Shaping an antibody Fv against a DUF3375 family protein

The target is a DUF3375 family protein from Gammaproteobacteria, possibly a single domain of it: MKQRARIARYRTLREQPLWKLLAADQAPEVIGLLQTLLLDSERRLPASVLHERLQRMLDELNVDQLLRELPRTAQVYIAHWLTQGWLERRLPEGAQQEEYELSTQAIQAIRFADGLEWTVRI

The starting binder is an antibody Fv: VH: EVQLVESGGGLVQPGGSLRLSCAASGFTSTIYEDHWVRQAPGKGLEWVASIFHHDGSTYYADSVKGRFTISADTSKNTAYLQMNSLRAEDTAVYYCARIVYDFDKDYYDEREYWGQGTLVTVSS VL: DIQMTQSPSSLSASVGDRVTITCRASQDIYYYLAWYQQKPGKAPKLLIYSATYLESGVPSRFSGSRSGTDFTLTISSLQPEDFATYYCQQFDSSTLLRTFGQGTKVEIK

The site spans a helical stretch around Q55 and D59, a loop from R68 to T73, and a helix from A74 to T83. Binder residues carry H: for the heavy chain or L: for the light, numbered sequentially along each chain; target residues have no prefix. All structures and binding changes here are computed predictions, not observations.

The first variant combines L:Y49W and L:Y53E. Framework residue L:Y49 has no stable target contact, while L:Y53 in CDR-L2 rests against R68. With both swaps in place, the binder is predicted to roughly match the starting design. The tryptophan lies against P71 and R72, and the glutamate forms a salt bridge with R68. These contacts bring no clear gain, and neither swap is kept.

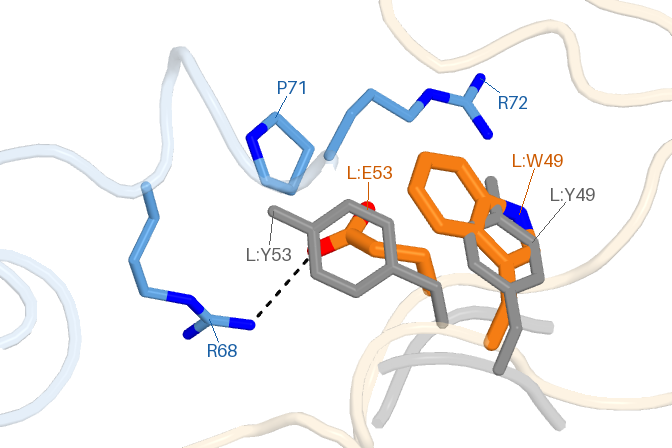
L:Y49W and L:Y53E near R68, P71 and R72, with old side chains in gray, new ones in orange and target residues in blue. Only one of the repeated predictions is pictured each time, with dashes for its possible hydrogen bonds; the discussion ignores those that don't recur across predictions.

L:L96P replaces a CDR-L3 leucine that makes no consistent contact with the target. With proline in place, predicted binding falls sharply. No reliable bound arrangement emerges, so contacts cannot explain the loss. Proline may distort the loop by restricting its backbone, and the leucine stays.

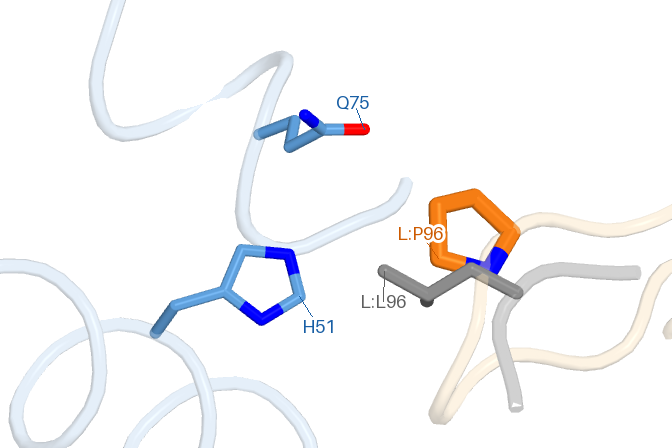
L:L96P beside H51 and Q75.

L:Y32R changes a CDR-L1 tyrosine that hydrogen-bonds to Q55 and D59 and presses against D59. Given this swap, the variant is expected to fall short of the starting design. Arginine forms a salt bridge with D59, but the binder shifts, and heavy-chain contacts with Q75, A79 and H80 are lost. The charge pair probably cannot repay that disturbance, so the tyrosine remains.

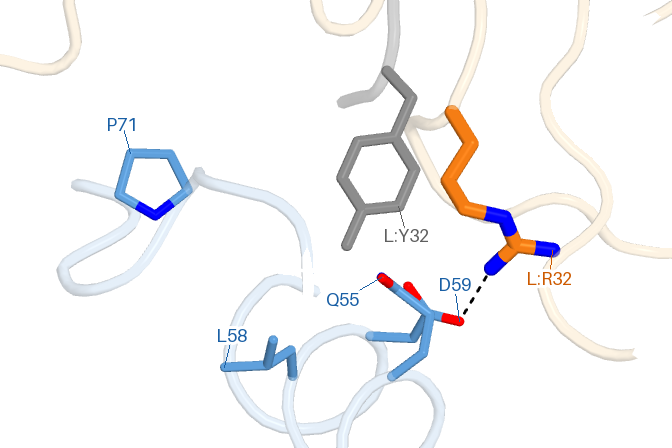
L:Y32R with Q55, L58, D59 and P71.

H:D55L alters a CDR-H2 aspartate that only grazes Q75 and R89. With leucine in place, the binder is predicted to outperform the starting design. Leucine nestles against Q75 and I78, and H:I31 reaches T83, although H:S57 loses its hydrogen bond to Q75. A nonpolar side chain likely suits the surface around I78 better than a poorly paired charge. This becomes the best design so far.

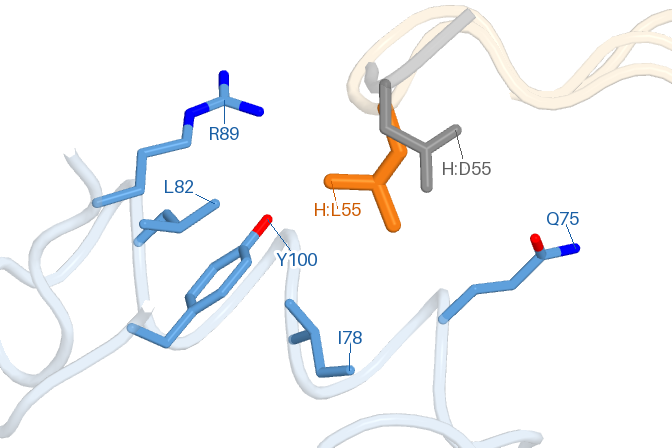
H:D55L among Q75, I78, L82, R89 and Y100.

L:Y30F removes the hydroxyl from a CDR-L1 ring lying against D59 and V63. With this swap in place, predicted binding stays about level. Phenylalanine touches the same residues, suggesting that the hydroxyl contributes little. The swap is not adopted.

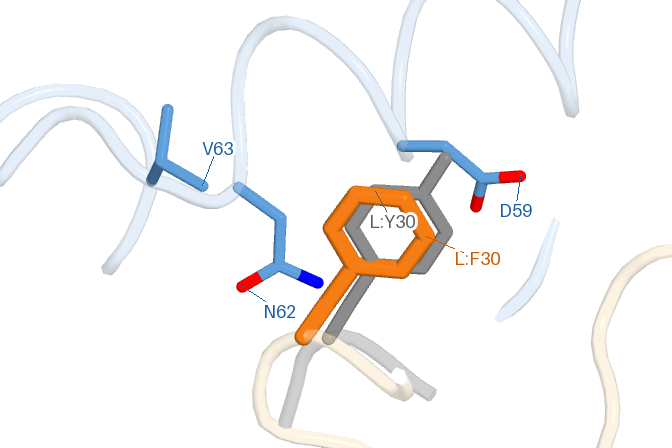
L:Y30F near D59, N62 and V63.

L:L96Y returns to the CDR-L3 leucine, which now rests on H51. Given tyrosine here, the variant is expected to surpass the best design so far. The new side chain hydrogen-bonds to H51, Q55 and the backbone of A74, and fits against H51, Q55, T73 and Q75. A large ring with a polar tip seems to fill this polar recess well enough to outweigh hydrogen bonds lost elsewhere, to Q75 and R68. The swap joins H:D55L.

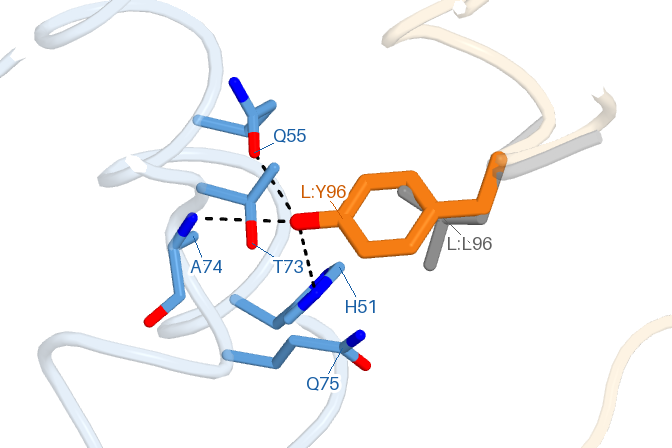
L:L96Y with H51, Q55, T73, A74 and Q75.

The next variant pairs L:S50T with L:Y96V. L:S50 in CDR-L2 makes a backbone hydrogen bond to R68, and L:Y96 holds the network just described. With both in place, the binder is predicted to underperform the best design so far. Threonine bonds to Q65 and R68, but valine scarcely reaches H51 and Q75, and the salt bridge from H:E110 to R72 disappears. Losing the tyrosine is a plausible cause, though the threonine may share responsibility. Both swaps are dropped.

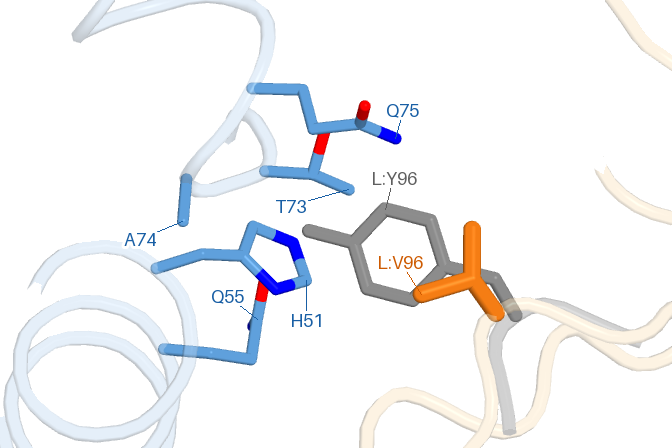
L:Y96V with H51, Q55, T73, A74 and Q75.

L:Y30F is tried again, now alongside L:Y96, with the original ring still on D59 and V63. Predicted binding holds roughly steady. Phenylalanine preserves both contacts, and H:Y108 gains a backbone hydrogen bond to R72. The hydroxyl again appears dispensable, but the design keeps its tyrosine.

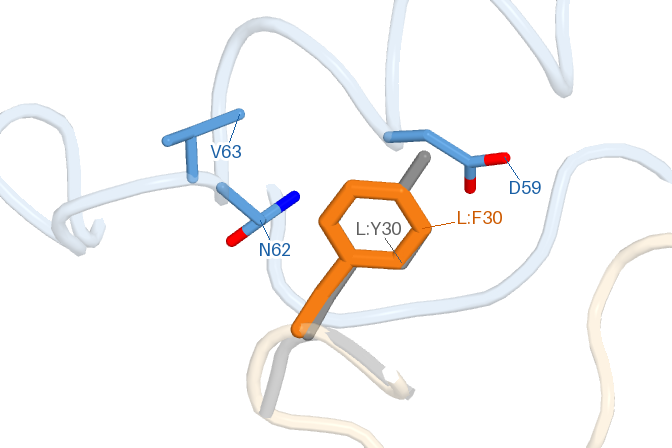
L:Y30F beside D59, N62 and V63.

H:H54M and H:S57N change CDR-H2 together. H:H54 touches A79 and makes a backbone hydrogen bond to R89, while H:S57 merely brushes Q75. Given these swaps, the variant is expected to bind better than the best design so far. Methionine keeps the histidine's contacts and adds T83, asparagine hydrogen-bonds to Q75, and H:Y107 meets Q26. A flexible nonpolar chain and a longer polar one may each fit the helix better, but their contributions cannot be separated. Both are carried forward.

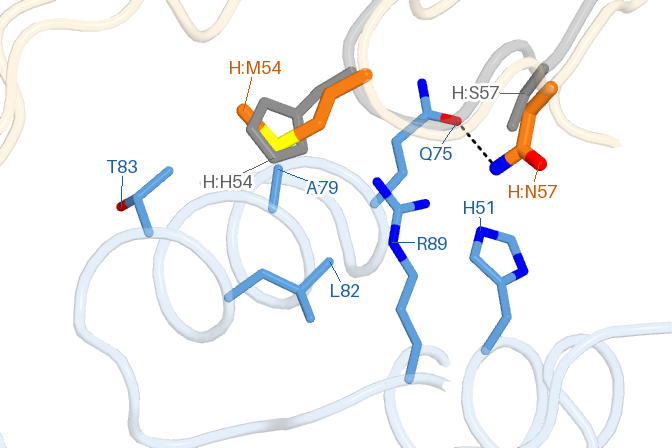
H:H54M and H:S57N with Q75, A79, L82, T83 and R89.

L:F91P replaces a CDR-L3 ring that sits against T73. With proline in place, the binder is predicted to underperform the best design so far. Proline makes no lasting target contact, L:S93 loses its bond to D59, and L:Y96 loses its packing on Q55 and its bond to A74. The change probably unsettles the wider loop, so phenylalanine stays.

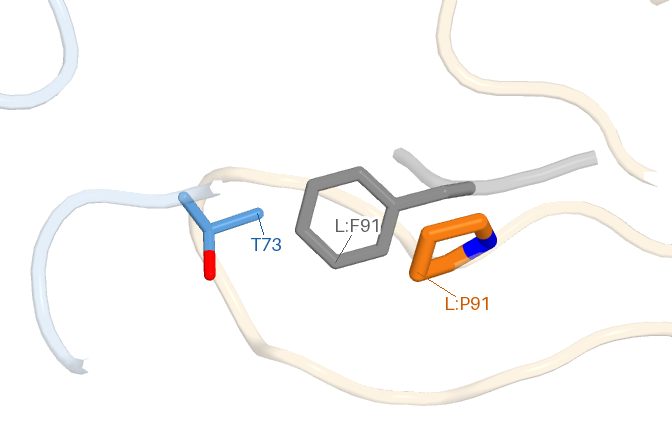
L:F91P next to T73.

H:E110D shortens a CDR-H3 glutamate that both leans on R72 and forms a salt bridge with it. With aspartate in place, predicted binding stays about level. The salt bridge survives without the packing, while H:F103 moves against R72. Charge seems to matter more than length here, and the glutamate is retained.

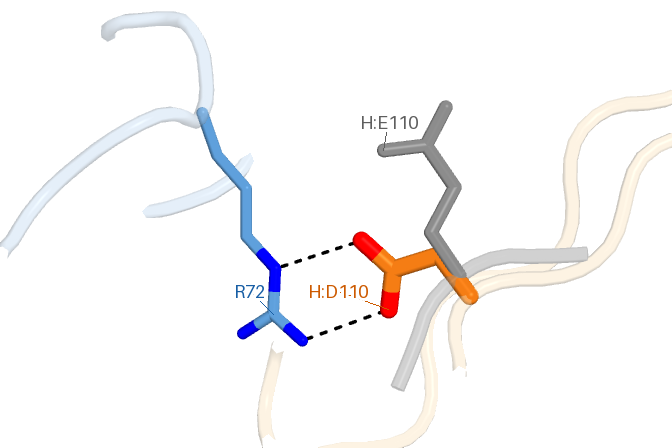
H:E110D facing R72.

L:Y53D revisits the tyrosine resting on R68. Given this swap, the variant is expected to roughly equal the best design so far. Aspartate forms a salt bridge with R68, as glutamate does in the earlier pair. Charge pairing may simply replace the value of the ring's packing, and the swap is set aside.

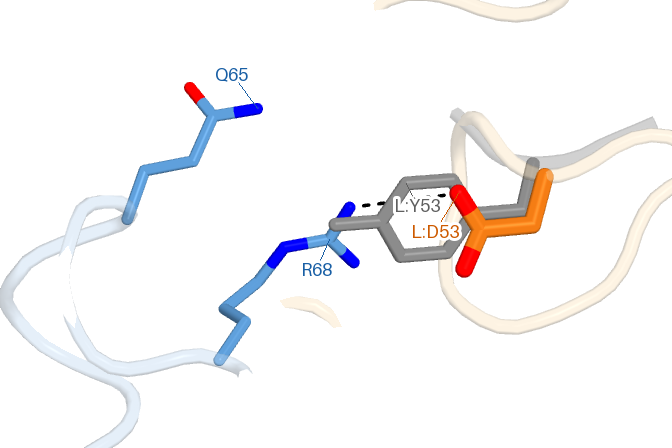
L:Y53D near Q65 and R68.

H:F52W and H:Y101W enlarge two aromatic residues. H:F52 in CDR-H2 covers Q75, V76 and A79, while H:Y101 in CDR-H3 contacts R72 and V76. With both in place, the binder is predicted to do far worse than the best design so far. H:W52 keeps the same partners, but H:W101 loses R72 and H:L55 leaves I78. The bulkier rings may crowd the helix, though neither can be blamed alone. Both are rejected.

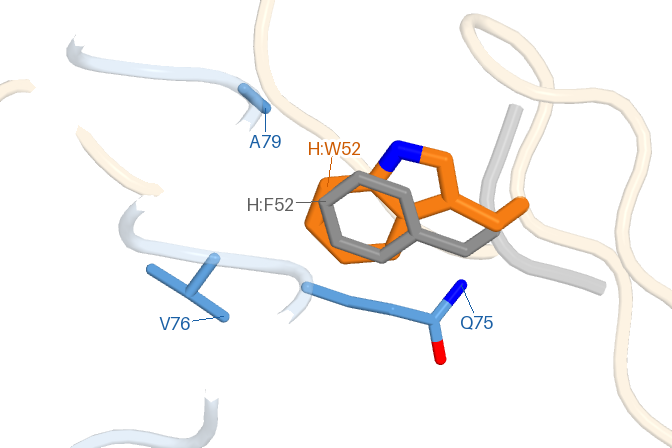
H:F52W against Q75, V76 and A79.

H:N57Y replaces the asparagine that hydrogen-bonds to Q75. With tyrosine in place, predicted binding is largely unchanged. The ring lies against H51 and Q75, and H:Y59 gains a hydrogen bond to Q75, while H:M54 loses its backbone bond to R89. Gains and losses appear to cancel, and asparagine stays.

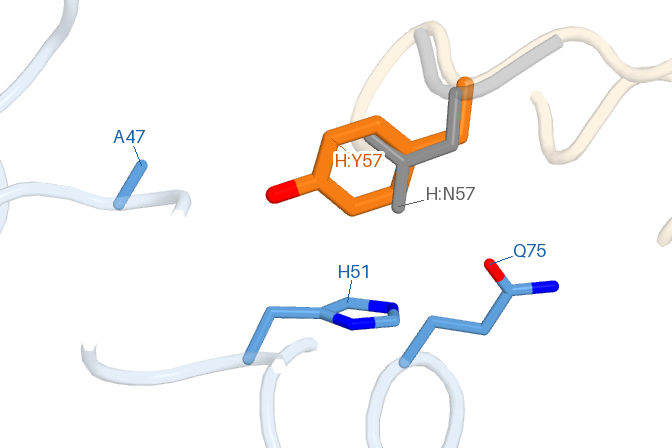
H:N57Y with A47, H51 and Q75.

The best design overall carries H:H54M, H:D55L, H:S57N and L:L96Y. It is predicted to bind far better than the starting design, with a confidently modelled interface.

Its sequence is: VH: EVQLVESGGGLVQPGGSLRLSCAASGFTSTIYEDHWVRQAPGKGLEWVASIFHMLGNTYYADSVKGRFTISADTSKNTAYLQMNSLRAEDTAVYYCARIVYDFDKDYYDEREYWGQGTLVTVSS VL: DIQMTQSPSSLSASVGDRVTITCRASQDIYYYLAWYQQKPGKAPKLLIYSATYLESGVPSRFSGSRSGTDFTLTISSLQPEDFATYYCQQFDSSTYLRTFGQGTKVEIK

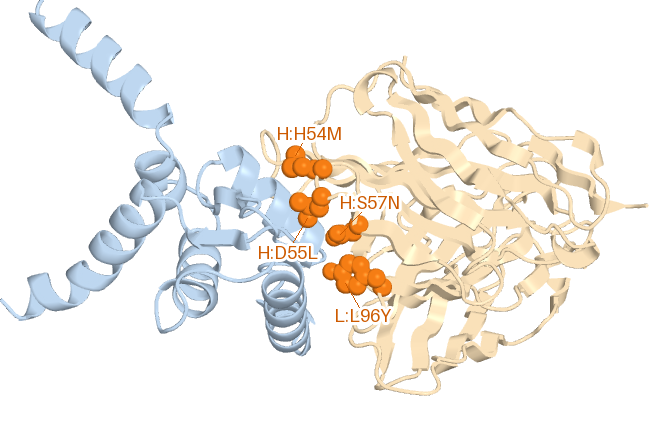
The final complex, with the target in pale blue, the binder in pale orange and side chains that differ from the start as orange spheres.

For this target, the predictions favor nonpolar coverage of the helix from Q75 to T83, with leucine at H:55 reaching I78 and the original rings at H:52 and H:101 on V76. Methionine at H:54 and asparagine at H:57 are favored as a pair, though tyrosine serves about equally at H:57. On the light chain, they favor tyrosine at L:96 bonding to H51, Q55 and A74, tyrosine at L:32 against D59, and phenylalanine at L:91 on T73.

There is latitude elsewhere: either acid at H:110 can pair with R72, tyrosine or phenylalanine suits L:30, and tyrosine or aspartate at L:53 can meet R68. The predictions argue against proline at L:91 or L:96, arginine at L:32, the combination of L:S50T and L:Y96V, and tryptophans at H:52 and H:101 together. None of the variants that add a salt bridge improves predicted binding; the gains come with side chains that reach and fit loosely contacted parts of the site.